Student: The target is a nucleotide-binding universal stress protein of the UspA family, from Nakamurella.

Target sequence: MTIEESNRTVLVGIDGSANSLAALRWALREGAATGSPVEVVHCWIPQTLTDVALGSSQELQVASACMLQNEVAAALADVGPDPVSGRMPVVTQLSRHGNPTAILPERSAGARLLVLGARTSTALSDLFRGNVESACRRHAACPVVVVDERKDAVRHHPAPHTQAVSQ

Starting nanobody: QVQLQESGGGLVQAGGSLRLSCAASGSINRINAMGWYRQAPGKQRELVAHSISGGRTKYADSVKGRFTISRDNAKNTVYLQMNSLKPEDTAVYYCNANIPLDEERSRNYWGQGTQVTVSS

A model of the two together, with the target as the first chain:
């Protein structure tokens, strides 16, 4: 892996589910081990008529930013520095208004890896937001890693049309 | 450019107290969260305490009731008051801050660490 490849981000999308938080921990370990910066993305959209009626994207943005702060702080404490390098990962948090099925593939163009939690078979909320894993596997510009907390296993899913360096 | 600087570490006898400070400097409009982590030799870095906007705090179970985090937003400074210190509290203490880059993004910054040594 070249120095320029290690400088590209490890992108992880989270939604608060157990699998997405396992993906976050995996991404932080990867960033600490390789020196790659980590970008943690939470995508938010209004999900109820109450959310729309409030008309305040600022309230949703604040809630998203708070969720990110809490989960990243907990994950950093849990992961700790890389045992070999002693490094903590460089972490940027992004709270983005929009559907993750569009946002994560778009942002993957600047990433070395896109990390996601595996869908659960009971995740009805995916019906409203679409299948993030499927959209990213189809459209991501970098390899996709899917993490499942219960299996403690990581799978690399090469993107069908991934350009490793897209100049 | 943002920098975090810890101070207030040192050697103290068991049962004693120390107050750590962490000042953030650079172009800072606001700080979303500040906190303290620690790392003992041969151990992983662990959360000690953190404070987020809105005044909410969280402590590691091992320090609850003994340590208190506080913030001075005018000085971009976080403090950790450490009372009833135990040899098990011996570690390098690191400051962490989450600072906005823009309306959607923020970044986590780390200080260089300050040594706390509690003698038995």
């Amino acid at each position: 892996m070249t120095i320029e490849e290690s400088n590209r981000t490890v992108l992880v999308g989270i939604d608060g589910s157990a699998n997405s938080l396992a993906a976050l921990r995996w991404a932080l370990r990867e960033g600490a081990a390789t020196g790659s910066p980590v970008e943690v993305v939470h995508c938010w959209i209004p999900q109820t008529l109450t959310d729309v009626a409030l008309g305040s994207s600022q309230e949703l943005q604040v809630a998203s930013a708070c969720m990110l702060q809490n989960e990243v702080a907990a994950a950093l404490a849990d992961v700790g520095p890389d045992p070999v390098s002693g490094r903590m990962p460089v972490v940027t948090q992004l709270s983005r208004h929009g559907n993750p099925t569009a946002i994560l593939p778009e942002r993957s163009a600047g990433a070395r890896l896109l990390v996601l939690g595996a869908r659960t078979s009971t995740a009805l909320s995916d019906l409203f937001r679409g299948n993030v894993e499927s959209a990213c596997r189809r459209h991501a510009a970098c390899p996709v890693v899917v993490v499942d907390e219960r299996k403690d296993a990581v799978r690399h899913h090469p993107a069908p049309h991934t350009q490793a360096v897209s100049q | 450019q943002v920098q975090l600087q810890e101070s207030g570490g040192g050697l103290v006898q068991a049962g004693g107290s120390l107050r750590l400070s962490c000042a953030a400097s650079g172009s800072i409009n606001r700080i979303n969260a500040m906190g303290w982590y620690r790392q003992a030799p041969g151990k992983q870095r662990e959360l000690v305490a953190h404070s987020i906007s809105g005044g909410r705090t969280k402590y590691a179970d091992s320090v609850k009731g003994r340590f208190t985090i506080s913030r001075d937003n005018a000085k971009n400074t976080v403090y950790l008051q450490m009372n009833s210190l135990k040899p098990e509290d011996t570690a390098v203490y690191y400051c962490n801050a989450n600072i906005p880059l823009d309306e959607e993004r923020s970044r986590n910054y780390w200080g260089q660490g300050t040594q706390v040594t509690v003698s038995s």

Tutor: Every structure and effect on binding here is computed, and none is measured in an experiment.

Student: Numbering each chain sequentially, the first step swaps N98D and N108I in the nanobody's CDR3. What happens?

Tutor: Predicted affinity is higher, and this becomes the current lead. D98 hydrogen-bonds to target Q93, as N98 did. I108 gives up a hydrogen bond to Q93 but keeps the backbone pairing with target V91, and now packs against V91 and L76. A hydrophobic side chain plausibly suits that patch, though the swaps arrive together.

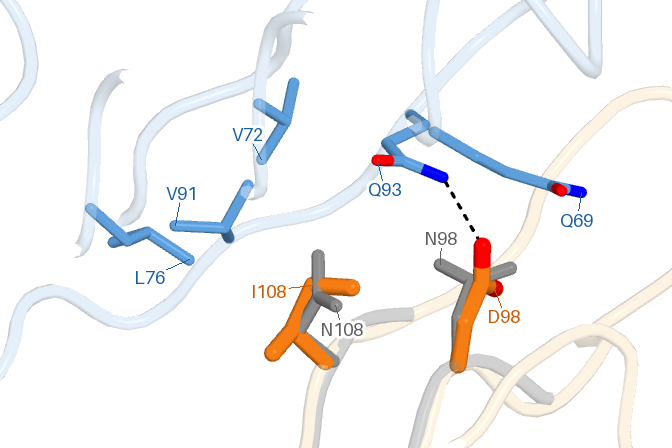
N98D and N108I near target L76, V91 and Q93, with old side chains gray, new ones orange and target residues blue. The close-ups each come from a single predicted structure, whose polar contacts are dashed; a bond that most other predictions lack is treated as absent in the text.

Student: What about L101Y with S106G, also in CDR3?

Tutor: The pair is predicted to be very damaging, and no reliable pose emerges. L101 only grazes target T92, whereas S106 holds target Q93 through backbone pairing and a further hydrogen bond. Glycine may loosen that segment, but the tyrosine could also be responsible.

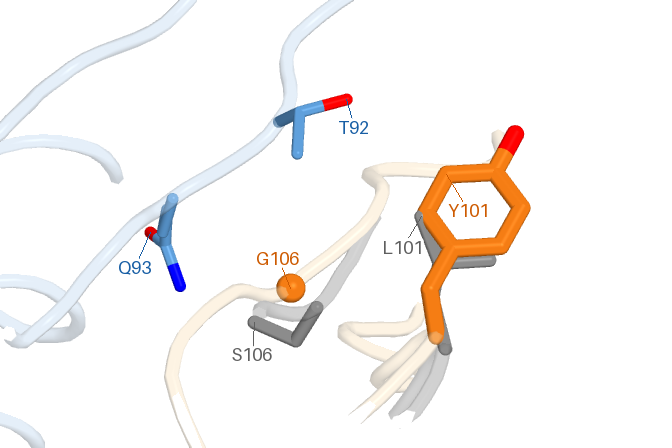
L101Y and S106G overlaid on the earlier pose, near target T92 and Q93.

Student: Suppose we combine I52M in CDR2 with D98N.

Tutor: Predicted affinity is about the same, so the lead stays. M52 rests against target Q69 and N70, which isoleucine hardly reaches, and N98 keeps the bond to target Q93. Unless the effects cancel, position 98 accepts either polar residue, which hints that I108 drove the earlier gain.

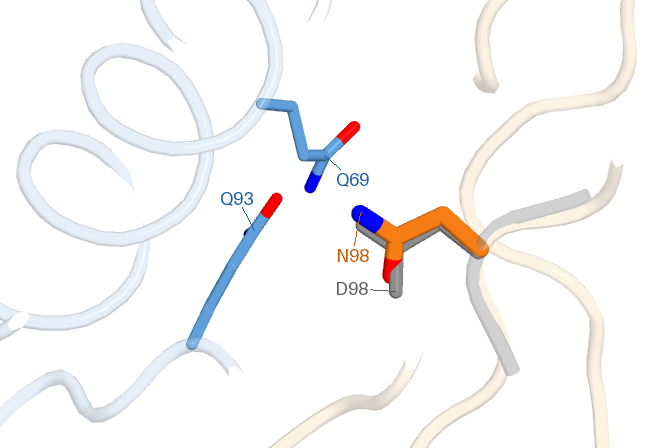
D98N beside target Q69 and Q93.

Student: And S106N alone?

Tutor: The model finds it far less likely to bind and cannot place it with confidence. Asparagine is polar too, but its longer amide may not reproduce serine's hydrogen-bond geometry at target Q93.

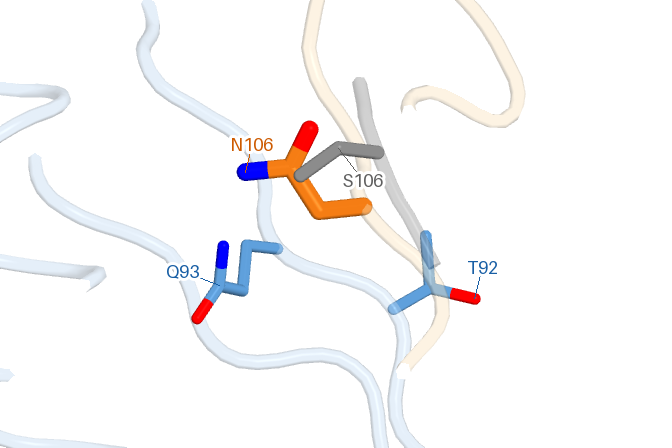
S106N overlaid on the earlier pose, beside target T92 and Q93.

Student: How does A33Y in CDR1 fare?

Tutor: It is predicted to be tolerated, with no real gain, and is not kept. Alanine just brushes target Q69, while tyrosine lies against A73 on the same helix. There seems to be room for a ring, but an added contact need not improve a design.

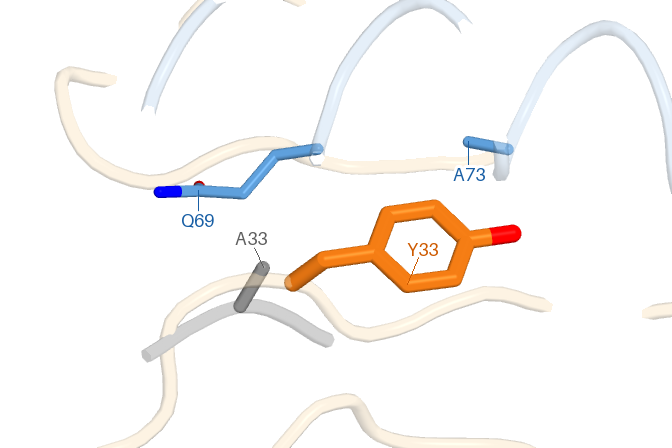
A33Y near target Q69 and A73.

Student: What does R105T do in CDR3?

Tutor: It underperforms badly in silico. R105 lies across T92 and L94 on a target strand. The threonine variant adopts a different pose, touching L94 and R96 and hydrogen-bonding to R96. Arginine's long side chain may help hold the original arrangement.

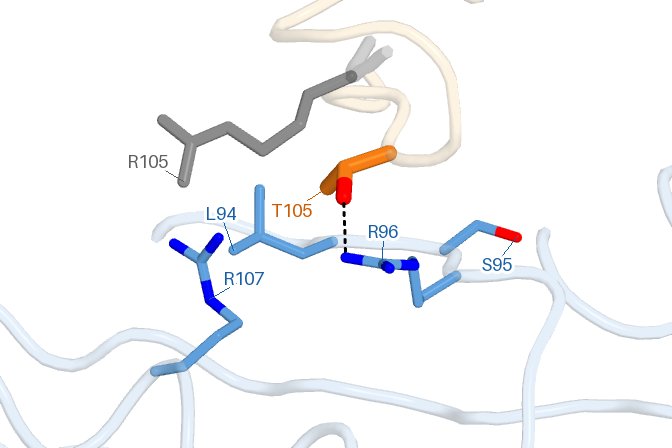
R105T near target L94, S95 and R96, with the old binder overlaid on the new pose.

Student: Back in CDR2, what about I52Q?

Tutor: This is expected to be a stronger binder, and it becomes the current lead. Where isoleucine skims target Q69 and N70, glutamine hydrogen-bonds to Q69 and the backbone of target C66. Binder framework residue Y37 also gains packing on target A73 and L76. Since methionine brought no evident gain, this polar stretch of helix seems to reward the amide more than length alone.

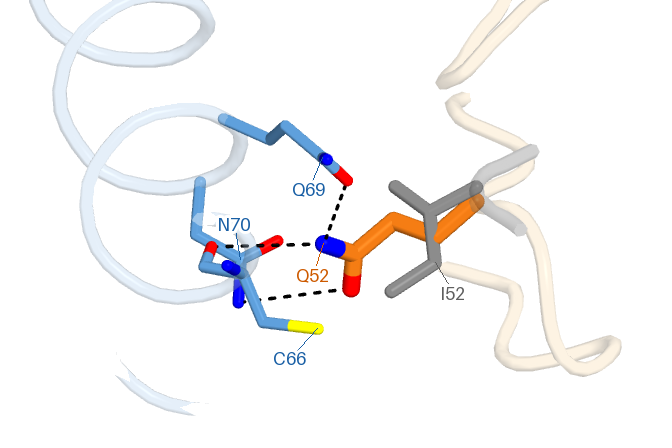
I52Q beside target C66, Q69 and N70.

Student: What if the charge at 105 is reversed, with R105E?

Tutor: Predicted affinity is much lower. The pose changes, and E105 trades the packing on target T92 and L94 for salt bridges with the target's R96 and R107. As with threonine, new polar contacts apparently cannot make up for losing the original arrangement.

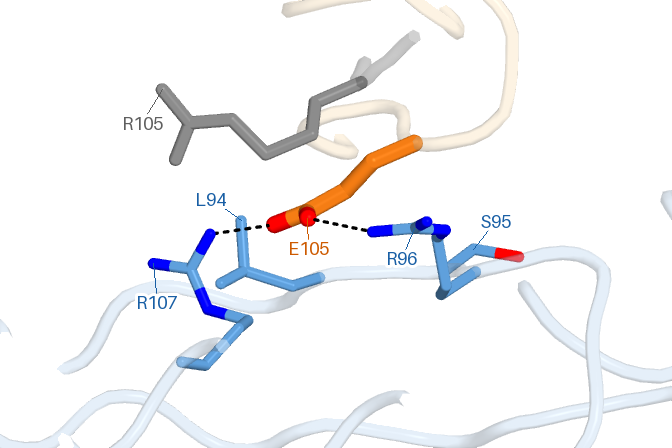
R105E near target L94, R96 and R107, with the old binder overlaid on the new pose.

Student: Take R107L and I108G together, in the binder's CDR3.

Tutor: That variant is far less likely to bind, by the model, and has no dependable pose. In the lead, binder R107 hydrogen-bonds to target T92, and I108 both pairs with and packs against target V91. Glycine removes that hydrophobic side chain and adds flexibility, a plausible cause, though leucine's share is unknown.

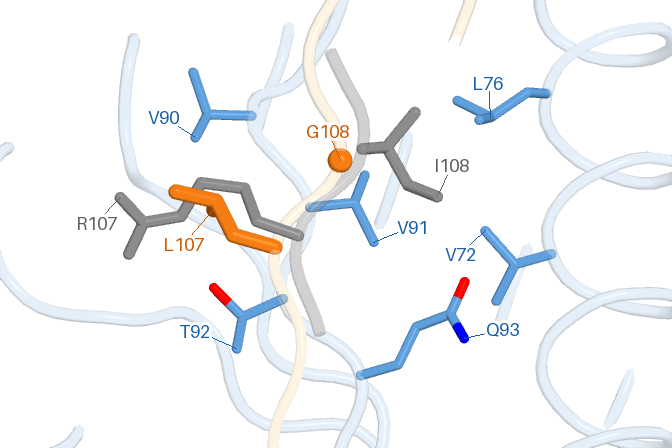
R107L and I108G near target L76, V91 and T92.

Student: How about S106D?

Tutor: It is predicted to be severely damaging, again without a trustworthy pose. Aspartate resembles asparagine in shape and fares similarly, so charge alone is an unlikely explanation. Serine's short hydroxyl may simply fit target Q93 better.

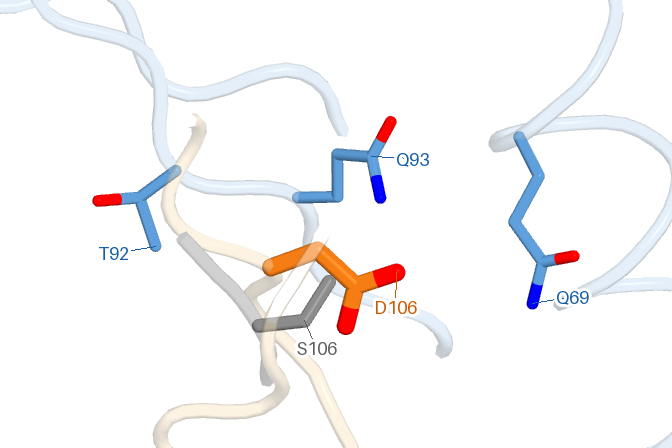
S106D overlaid on the earlier pose, near target Q69, T92 and Q93.

Student: And L101A with R107K?

Tutor: The result is expected to be a much weaker binder. A101 has no lasting target contact, and K107 touches target T92 without arginine's hydrogen bond. Some packing appears elsewhere, but binder Y37 loses its hydrogen bond to the backbone of target A73 and its packing on A73 and L76. That framework loss may matter, though neither swap can be singled out.

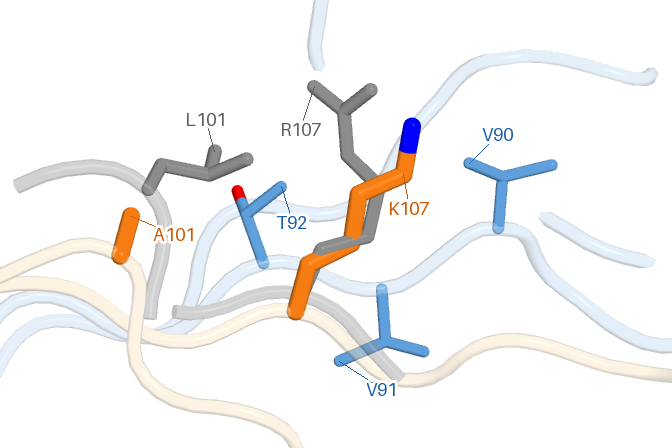
L101A and R107K near target V90, V91 and T92.

Student: What comes of N32L in CDR1 plus Q52L?

Tutor: In silico, they underperform by a wide margin. L32 sits more closely against target Q69, but L52 loses the hydrogen bonds to target C66 and Q69 and only grazes N70. Binder Y37 and W110 also slip off target L76. Leucine's side chain cannot hydrogen-bond, so I suspect position 52.

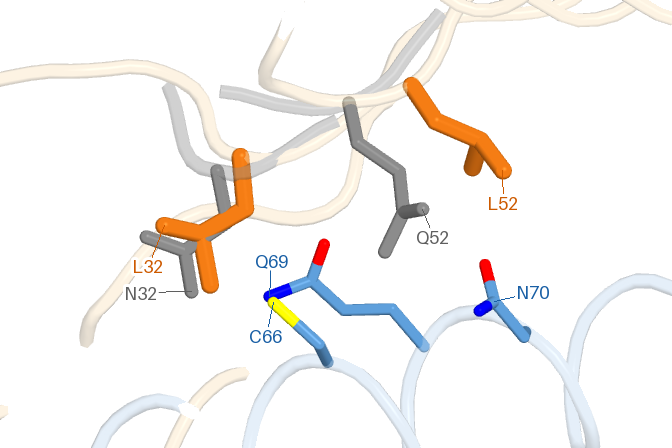
N32L and Q52L beside target C66, Q69 and N70.

Student: Now pair N32L with G54T in CDR2.

Tutor: This combination outperforms the current lead in silico and replaces it. L32, like asparagine, only brushes target Q69, while T54 lightly touches target V62 and C66, where glycine had no stable contact. Binder L47 gains packing on target A73, and I108 on L76. The swaps' own faint contacts hardly explain the gain, and neither earns separate credit. Still, N32L being acceptable here points to Q52L in the previous step.

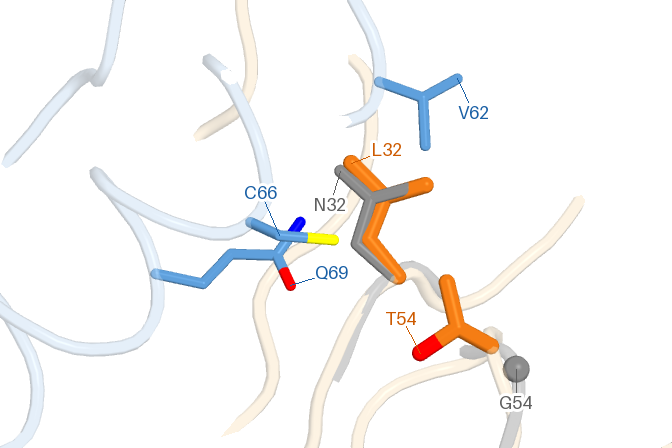
N32L and G54T near target V62, C66 and Q69.

Student: What does S106H give?

Tutor: Predicted affinity is lower. Histidine keeps the backbone pairing and hydrogen bonding with target Q93 and packs against it too. Yet binder Y37, L47 and H50 lose packing on target L76, A73 and Q69, respectively. The ring may be accommodated at the helix contacts' expense. It does less harm than the smaller asparagine or aspartate did, so size alone cannot explain the preference for serine.

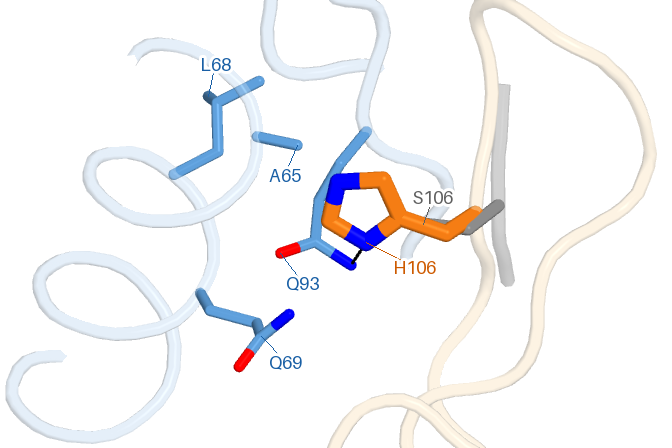
S106H near target A65, L68, Q69 and Q93.

Student: And Q52M?

Tutor: The model makes it less likely to bind. In the current lead, Q52 hydrogen-bonds to target Q69, N70 and the backbone of C66. Methionine retains only the packing on C66. With similar reach but no amide, it supports the inference that those bonds are what glutamine contributes.

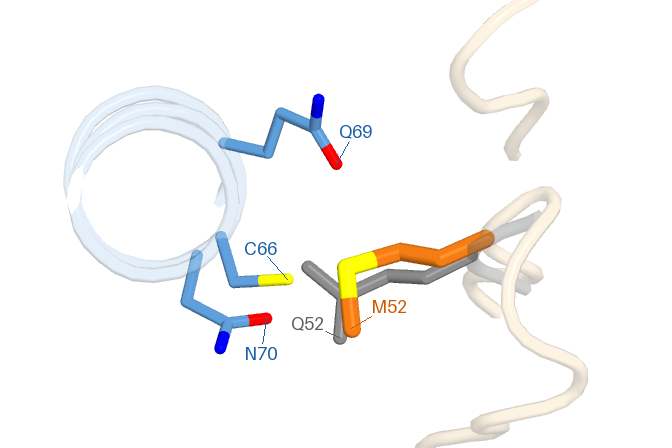
Q52M beside target C66, Q69 and N70.

Student: How does the binder take R107I?

Tutor: The swap is predicted to be tolerated, with little change, and the lead stands. By now binder R107 only skims target V90, V91 and T92. Isoleucine packs against T92, while binder R105 loses that contact and I108 loses target L76, perhaps an even trade. Arginine seems dispensable here, which cautions against blaming position 107 for the earlier paired losses.

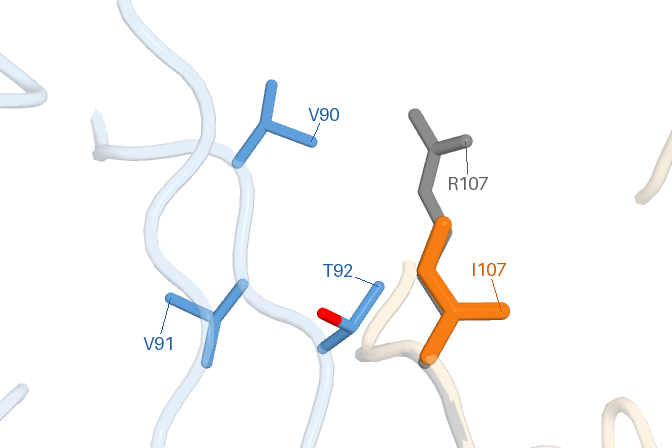
R107I near target V90, V91 and T92.

Student: What about D98L?

Tutor: Predicted affinity is far lower. Leucine gives up the hydrogen bond to target Q93 and lies against target A65 and Q69 as the pose shifts. Binder I108 gains some packing, but Y37 loses its bond to target A73 and its contact with L76. Aspartate and asparagine both bond to Q93, so that polar link probably helps position the binder.

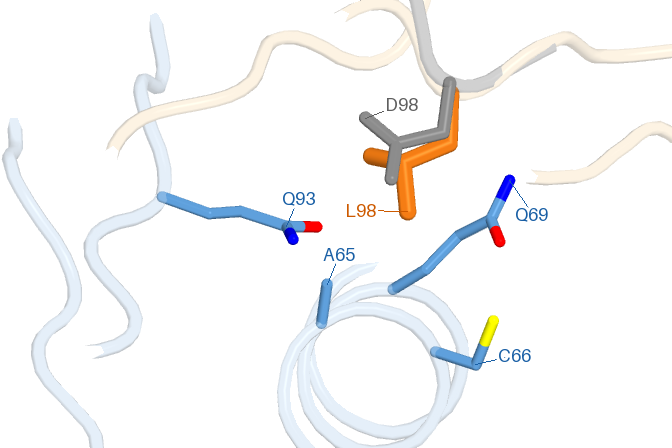
D98L near target A65, Q69 and Q93, with the old binder overlaid on the new pose.

Student: Which design comes out best overall?

Tutor: The one carrying N32L, I52Q, G54T, N98D and N108I. It is expected to be a much stronger binder than the starting nanobody, and its interface is predicted with confidence.

Final sequence: QVQLQESGGGLVQAGGSLRLSCAASGSINRILAMGWYRQAPGKQRELVAHSQSTGRTKYADSVKGRFTISRDNAKNTVYLQMNSLKPEDTAVYYCNADIPLDEERSRIYWGQGTQVTVSS

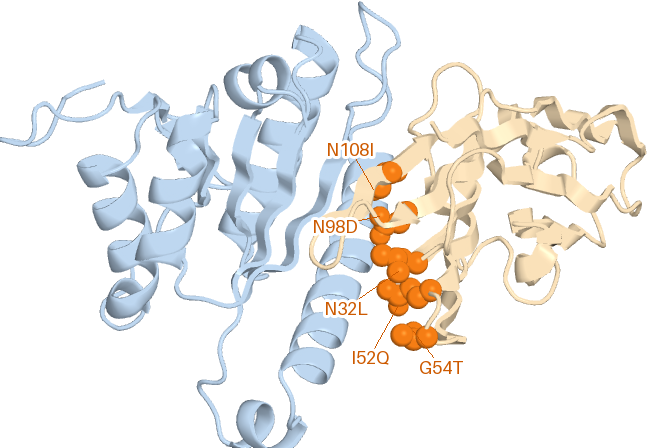
The final complex, with the target pale blue, the binder pale orange and side chains that differ from the start as orange spheres.

Student: So what does this target want from a binder?

Tutor: The predictions favor gripping a strand and a helix together. Along the strand, binder E104, S106 and I108 pair their backbones with target S95, Q93 and V91, and E104 forms a salt bridge with target R96. The preferred side chains are serine at 106 and aspartate or asparagine at 98, both for target Q93, arginine at 105 across target T92 and L94, and hydrophobic isoleucine at 108 against target V91 and L76.

On the helix, they favor glutamine at binder position 52, bonding to target C66, Q69 and N70. Framework residues Y37, L47 and W110 cover the hydrophobic surface around target A73 and L76, though they are never swapped themselves. Binder positions 33 and 107 appear more permissive.

The predictions argue against replacing S106 or R105, putting hydrophobic residues in place of Q52 or D98, and gaining a local contact at the cost of the overall pose or Y37's hold on the helix.